User: Target sequence: MIHAFFNIRLDDAYLPERTGQLVRDAGEARAVARTIIRRLVVQHGGEPRLLNAVMAVTDADGASILDLSFFEALYVPVAAPERAGPARPPCR
Starting binder sequence: MSEEERRRMLRRRALRLIREAERAVDEKVKSPRNRRRIKATTRRMRRDAKIADAEALEAMIRLLEMLLEALA

Here is the predicted structure of the unmutated complex.
Amino acid sequence: MIHAFFNIRLDDAYLPERTGQLVRDAGEARAVARTIIRRLVVQHGGEPRLLNAVMAVTDADGASILDLSFFEALYVPVAAPERAGPARPPCR
Amino acid sequence: MSEEERRRMLRRRALRLIREAERAVDEKVKSPRNRRRIKATTRRMRRDAKIADAEALEAMIRLLEMLLEALA
Repeated sequence: MIHAFFNIRLDDAYLPERTGQLVRDAGEARAVARTIIRRLVVQHGGEPRLLNAVMAVTDADGASILDLSFFEALYVPVAAPERAGPARPPCR
Repeated sequence: MSEEERRRMLRRRALRLIREAERAVDEKVKSPRNRRRIKATTRRMRRDAKIADAEALEAMIRLLEMLLEALA
């Protein structure tokens, strides 16, 4: 488990998170960060300035675990054709 | 306008906005790490635009326009 802090860098400001939460690894940290970002954008009515923000996820010592762009977090990739093998008809 | 013609129009618009966004990112985004992450996402958008339906293309366009406004 890692005690991770989900901090925001927006323009010249750095907004540290005070509480943090436990995550198993960087993969879970990324998923949590994406969820927080999506919630923040909804709460602020889709304010465009947020798109240039970065979530800087750090451990208790301040070491970087990952960075996640708000723009990156908001993009929903186009789904690849379903990976079902040859038994499935390609109707999509 | 046919559905396929509309989709092609939206795809051309999305690709233009992707190029514009990449130029704006190079000019306005100071963090090299953030520039790389945004540009990784726009590369994915470019690949996706080739297969996206109109609804997905409209969503791309909206997100790209928001990014451009953020960087203005």
Where does this minibinder sit?

Model: The target is a DUF6894 family protein from an unclassified Methylobacterium, possibly a single domain of it. The binder's second and third helices cover target F71, E72, L74 and Y75, reaching P48, L51 and N52, strand residues V54 and D67, and loop residues P77 and V78. All structures and binding effects here are computed, not measured.

User: The starting binder is our working design, and each trial edits it. Up, down or flat: how does L63→Y affect predicted binding?

Model: Down, sharply. Binder L63, in helix 3, packs against target F71, L74 and Y75. With tyrosine there is no reliable pose, perhaps because the ring is too bulky for that space.

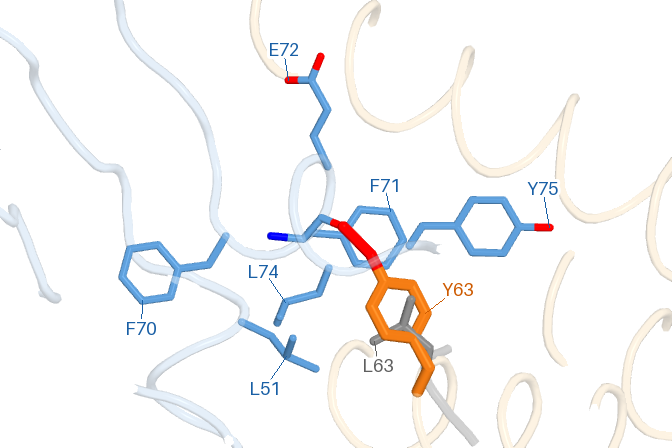
L63→Y near target F71, L74 and Y75, with the old side chain gray, the new one orange and target residues blue. The close-ups each come from a single predicted structure, whose polar contacts are dashed; the text counts only contacts that most of the models share.

User: Good or bad for predicted binding: T41→W with M45→E?

Model: Very bad. Both helix 2 residues lie against target F71 and Y75, with T41 also touching E72, and the variant finds no dependable placement. Either added bulk or a charge beside those rings could be responsible.

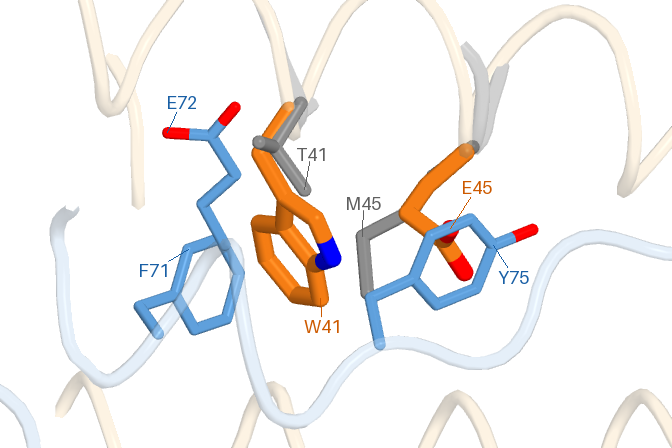
T41→W and M45→E overlaid on the earlier pose, with target F71, E72 and Y75.

User: Does K30→E with R33→M hurt predicted binding?

Model: No, it is essentially unchanged, so the working design stays. Binder loop position 30 makes no lasting contact either way. Methionine gives up R33's salt bridge and only grazes its partner, target D67, while binder R37 gains contact with target S69. That bridge seems dispensable.

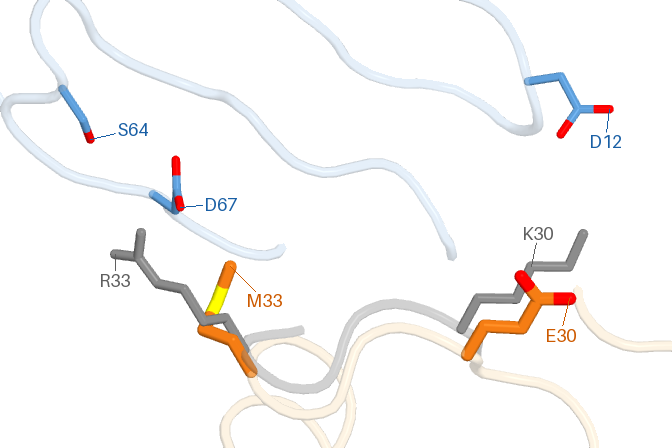
R33→M and K30→E with target D12, S64 and D67.

User: Does L63→E raise, lower or preserve modelled binding?

Model: It lowers it greatly, leaving no convincing pose. Glutamate would bury a charge where leucine meets target F71, L74 and Y75, which is probably costly.

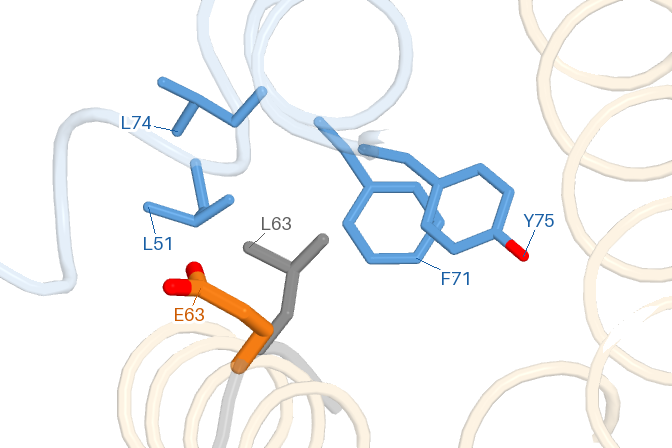
L63→E overlaid on the earlier pose, with target L51, F71, L74 and Y75.

User: Is M45→D with E69→N expected to make it bind better?

Model: No, much worse. Binder M45 covers target F71 and Y75, and E69 rests on target P48, but the variant has no trustworthy pose. A short, charged aspartate seems ill suited to those rings, though the two edits cannot be separated.

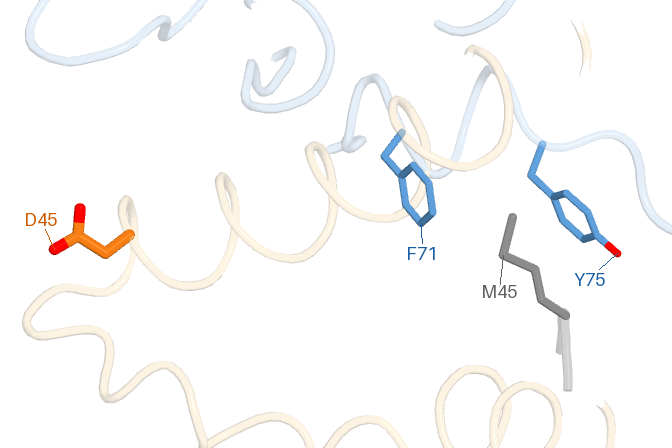
M45→D overlaid on the earlier pose, with target F71 and Y75.

User: R33→Q plus A70→S: is predicted binding up, down or flat?

Model: Flat, so neither is kept. Glutamine loses the salt bridge to target D67, again at no apparent cost. Serine, small like the alanine it replaces, still sits against target P48 and R49.

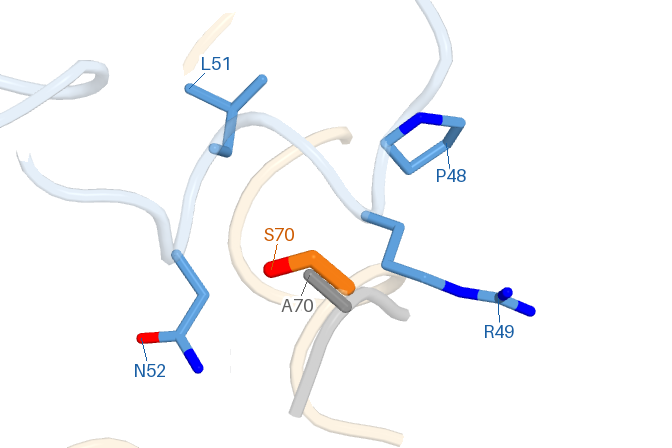
A70→S with target P48, R49, L51 and N52.

User: Is M45→T with M60→W good or bad for modelled binding?

Model: Bad, by a wide margin, and the pose becomes uncertain. Both binder methionines touch target Y75, with M45 also on F71. Threonine may fall short or tryptophan may crowd the site.

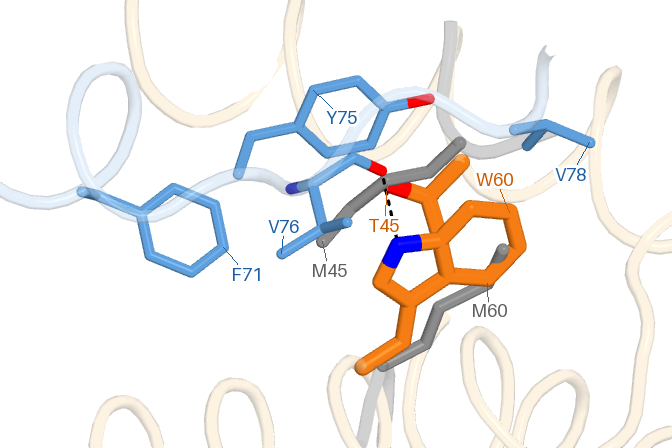
M60→W and M45→T with target F71, Y75, V76 and V78.

User: Does R37→E hurt in the predictions?

Model: Yes, it hurts binding. Binder R37, in helix 2, hydrogen-bonds to the backbone of target D67 and forms a salt bridge with target E72. Glutamate loses both and puts a negative charge near those acids, a likely source of repulsion. New contacts from binder K30 and S31 to target D11 do not compensate.

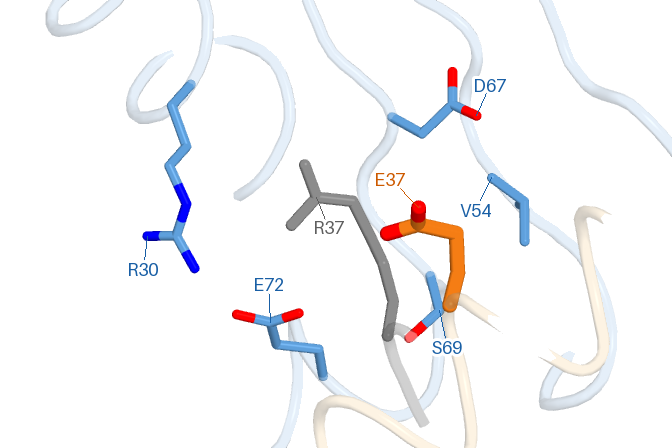
R37→E with target R30, V54, D67, S69 and E72.

User: Does N34→L with T41→V raise, lower or preserve computed binding?

Model: It raises it, and this becomes the working design. Valine keeps threonine's contacts with target F71, E72 and Y75 while swapping a hydroxyl for a methyl, which may suit the rings better. Where N34 packed against target V54, leucine only brushes N52, V54 and S69. Binder A70 also gains a backbone hydrogen bond to target N52, and M66 reaches target P48. Neither edit can be credited alone.

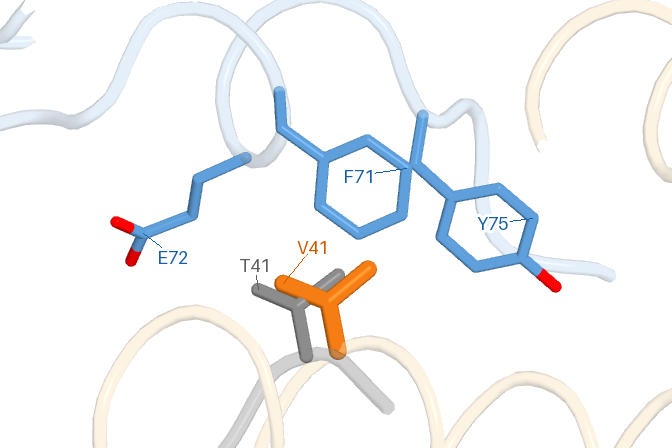
T41→V with target F71, E72 and Y75.

User: Does R37→K make the predicted binding better?

Model: Yes, binding goes up, and K37 is carried forward. Lysine keeps the hydrogen bond to target D67's backbone. It loses the salt bridge to target E72, but no longer sits close to the positive target R30. Staying positive near the acids while avoiding that repulsion may explain the gain.

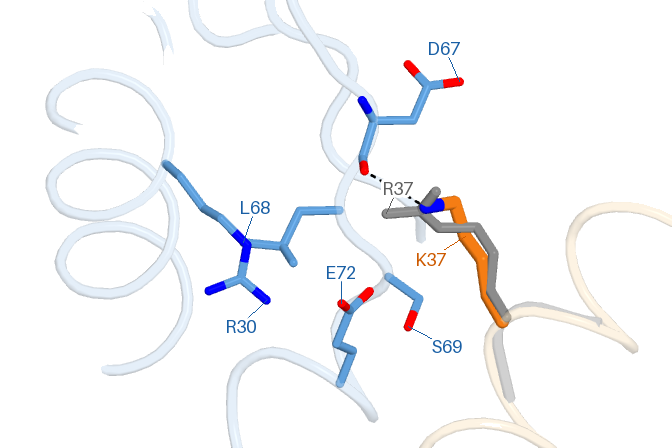
R37→K with target R30, D67, L68, S69 and E72.

User: Up, down or flat for modelled binding: I38→T?

Model: Up, so T38 joins the working design. Both side chains pack against target F71 from helix 2, and binder K37 now forms a salt bridge with target E72. The smaller threonine may let the helix settle differently, though its own contact does not explain the gain.

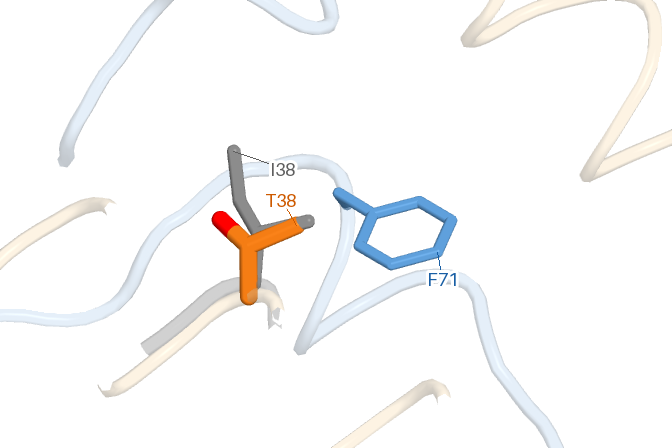
I38→T with target F71.

User: Good or bad for predicted binding: L63→V with L71→K?

Model: Neither good nor bad, and the pair is not kept. Valine holds target F71 and L74 but no longer reaches Y75. Binder L71 only skims target N52, whereas lysine hydrogen-bonds to it. A loss and a gain may be cancelling.

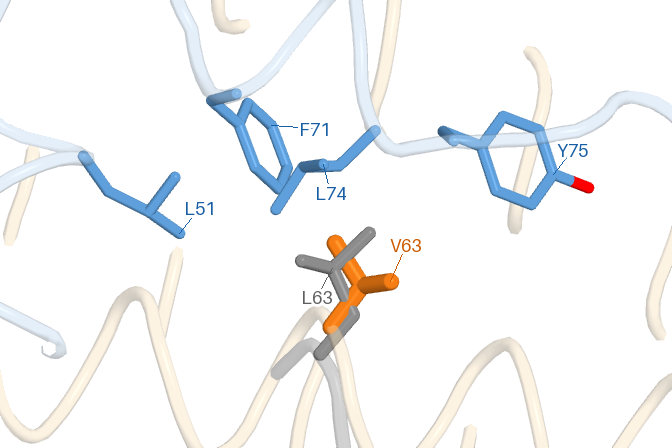
L63→V with target L51, F71, L74 and Y75.

User: Is M45→Y with L71→N expected to hurt binding?

Model: Yes, severely. Tyrosine still contacts target F71 and Y75, and asparagine, like leucine, hardly meets target N52. However, binder M60 and L63 lose target Y75, and L34 shifts from target V54 to N52. Binder D48 and A52 gain packing on target Y75 and V78, respectively. The new ring may displace its neighbours, though this trial does not isolate it.

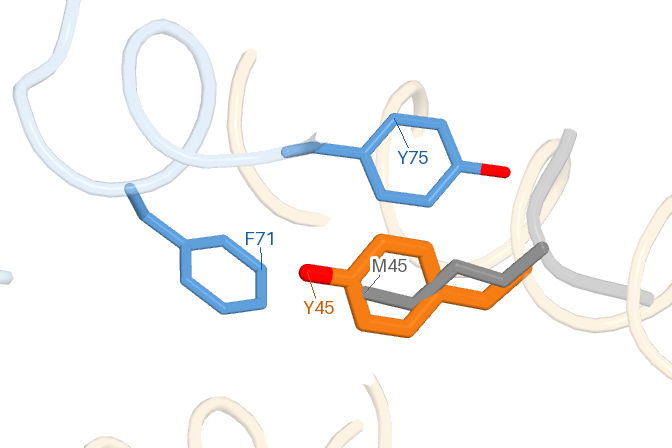
M45→Y with target F71 and Y75.

User: Does V41→A raise, lower or preserve predicted binding?

Model: It lowers it steeply, with no settled pose. Binder V41 packs against target F71, E72 and Y75. Alanine probably leaves a gap that the branched valine or threonine fills.

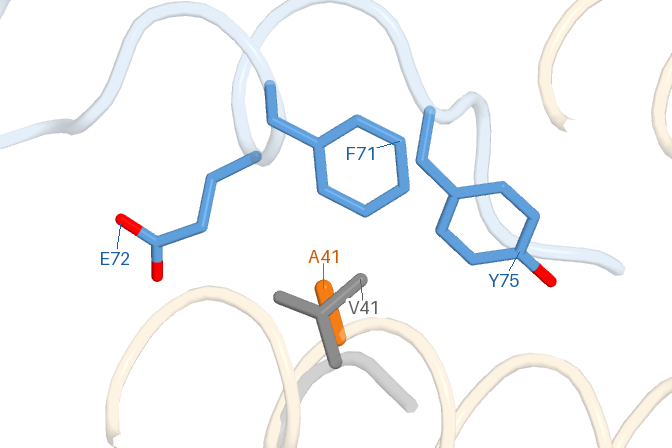
V41→A with target F71, E72 and Y75.

User: Does R44→E with L63→F give better computed binding?

Model: No, it is far worse, and no reliable arrangement emerges. Binder R44 leans on target P77, and L63 on target F71, L74 and Y75. Phenylalanine may crowd the site as tyrosine seems to, but the charge reversal could also contribute.

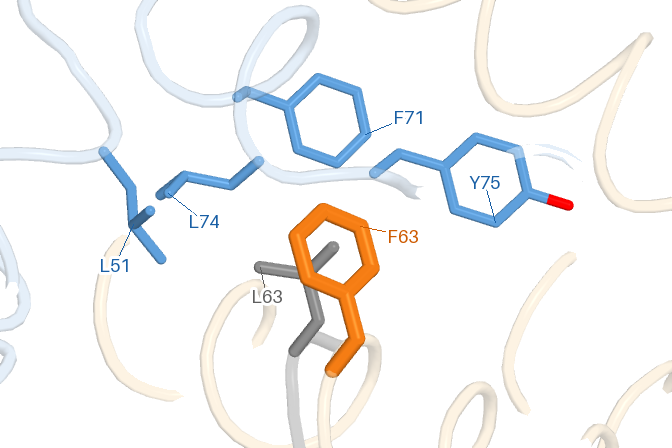
L63→F with target L51, F71, L74 and Y75.

User: M45→V and I51→T: up, down or flat in the predictions?

Model: Far down, without a credible pose. Valine may lack methionine's reach to target F71 and Y75, while threonine makes binder I51's contact with target V78 more polar. Either could matter.

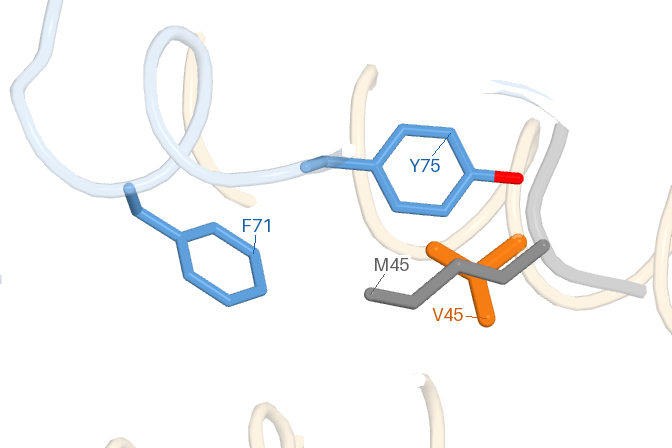
M45→V with target F71 and Y75.

User: Is L63→A good or bad for expected binding?

Model: Very bad, with no dependable pose. Alanine is likely too small to fill leucine's place among target F71, L74 and Y75. Taken with the other variants, this suggests a need for a medium-sized aliphatic side chain.

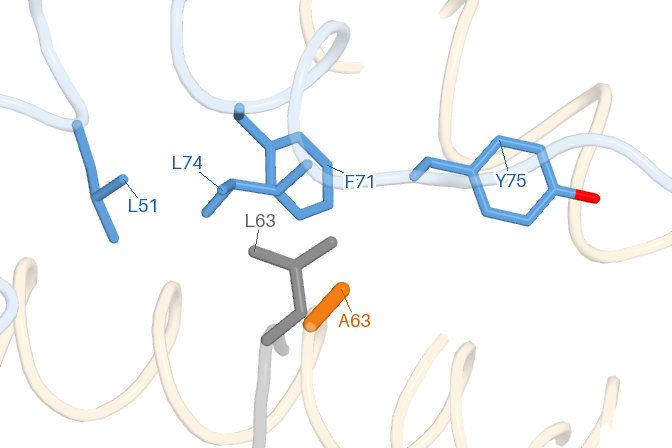
L63→A with target L51, F71, L74 and Y75.

User: Does D48→Y hurt modelled binding?

Model: Yes, greatly, and the pose becomes unreliable. Binder D48, in helix 2, hydrogen-bonds to target Y75 and the backbone of V78, and packs against V78 too. A bulky tyrosine probably cannot reproduce that compact polar link.

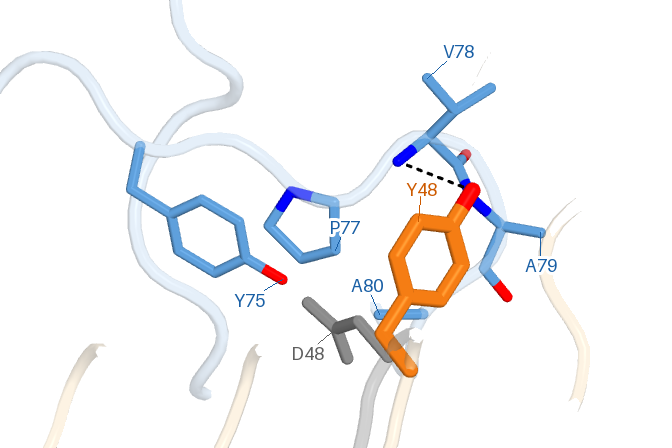
D48→Y with target Y75, P77, V78, A79 and A80.

User: Which design is best overall?

Model: The one carrying N34→L, R37→K, I38→T and T41→V. It is predicted to bind far better than the start, with a confidently modelled interface.
Final sequence: MSEEERRRMLRRRALRLIREAERAVDEKVKSPRLRRKTKAVTRRMRRDAKIADAEALEAMIRLLEMLLEALA

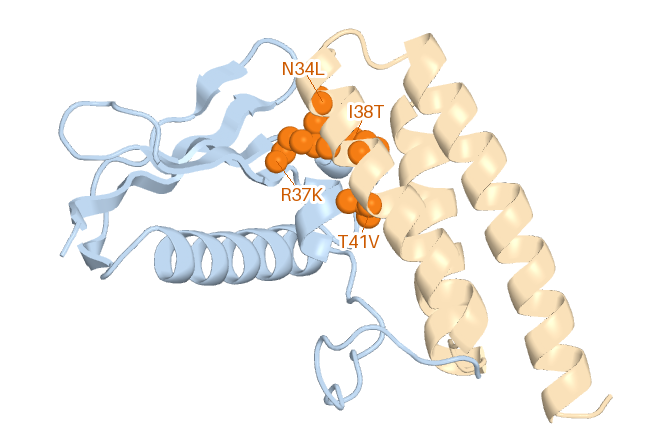
The final complex, with the target pale blue, the binder pale orange and side chains that differ from the start as orange spheres.

User: What does this target want from a binder?

Model: The predictions favor closely fitted, mostly nonpolar packing around target F71, L74 and Y75. At binder position 63 they favor leucine, with valine tolerated alongside L71→K; avoid rings, negative charge and alanine. Position 41 appears to need a small branched residue, with valine in the best design and alanine a poor substitute. Methionine is the safest choice at 45, although every replacement came with another edit. Threonine is preferred over isoleucine at 38.

Around that core, the predictions favor aspartate over tyrosine at binder 48, for its hydrogen bonds to target Y75 and V78. At binder 37 they favor lysine, which meets target D67 and E72 while avoiding R30, and disfavor glutamate. Binder positions 30, 33 and 70 look more forgiving, at least for the paired edits tried.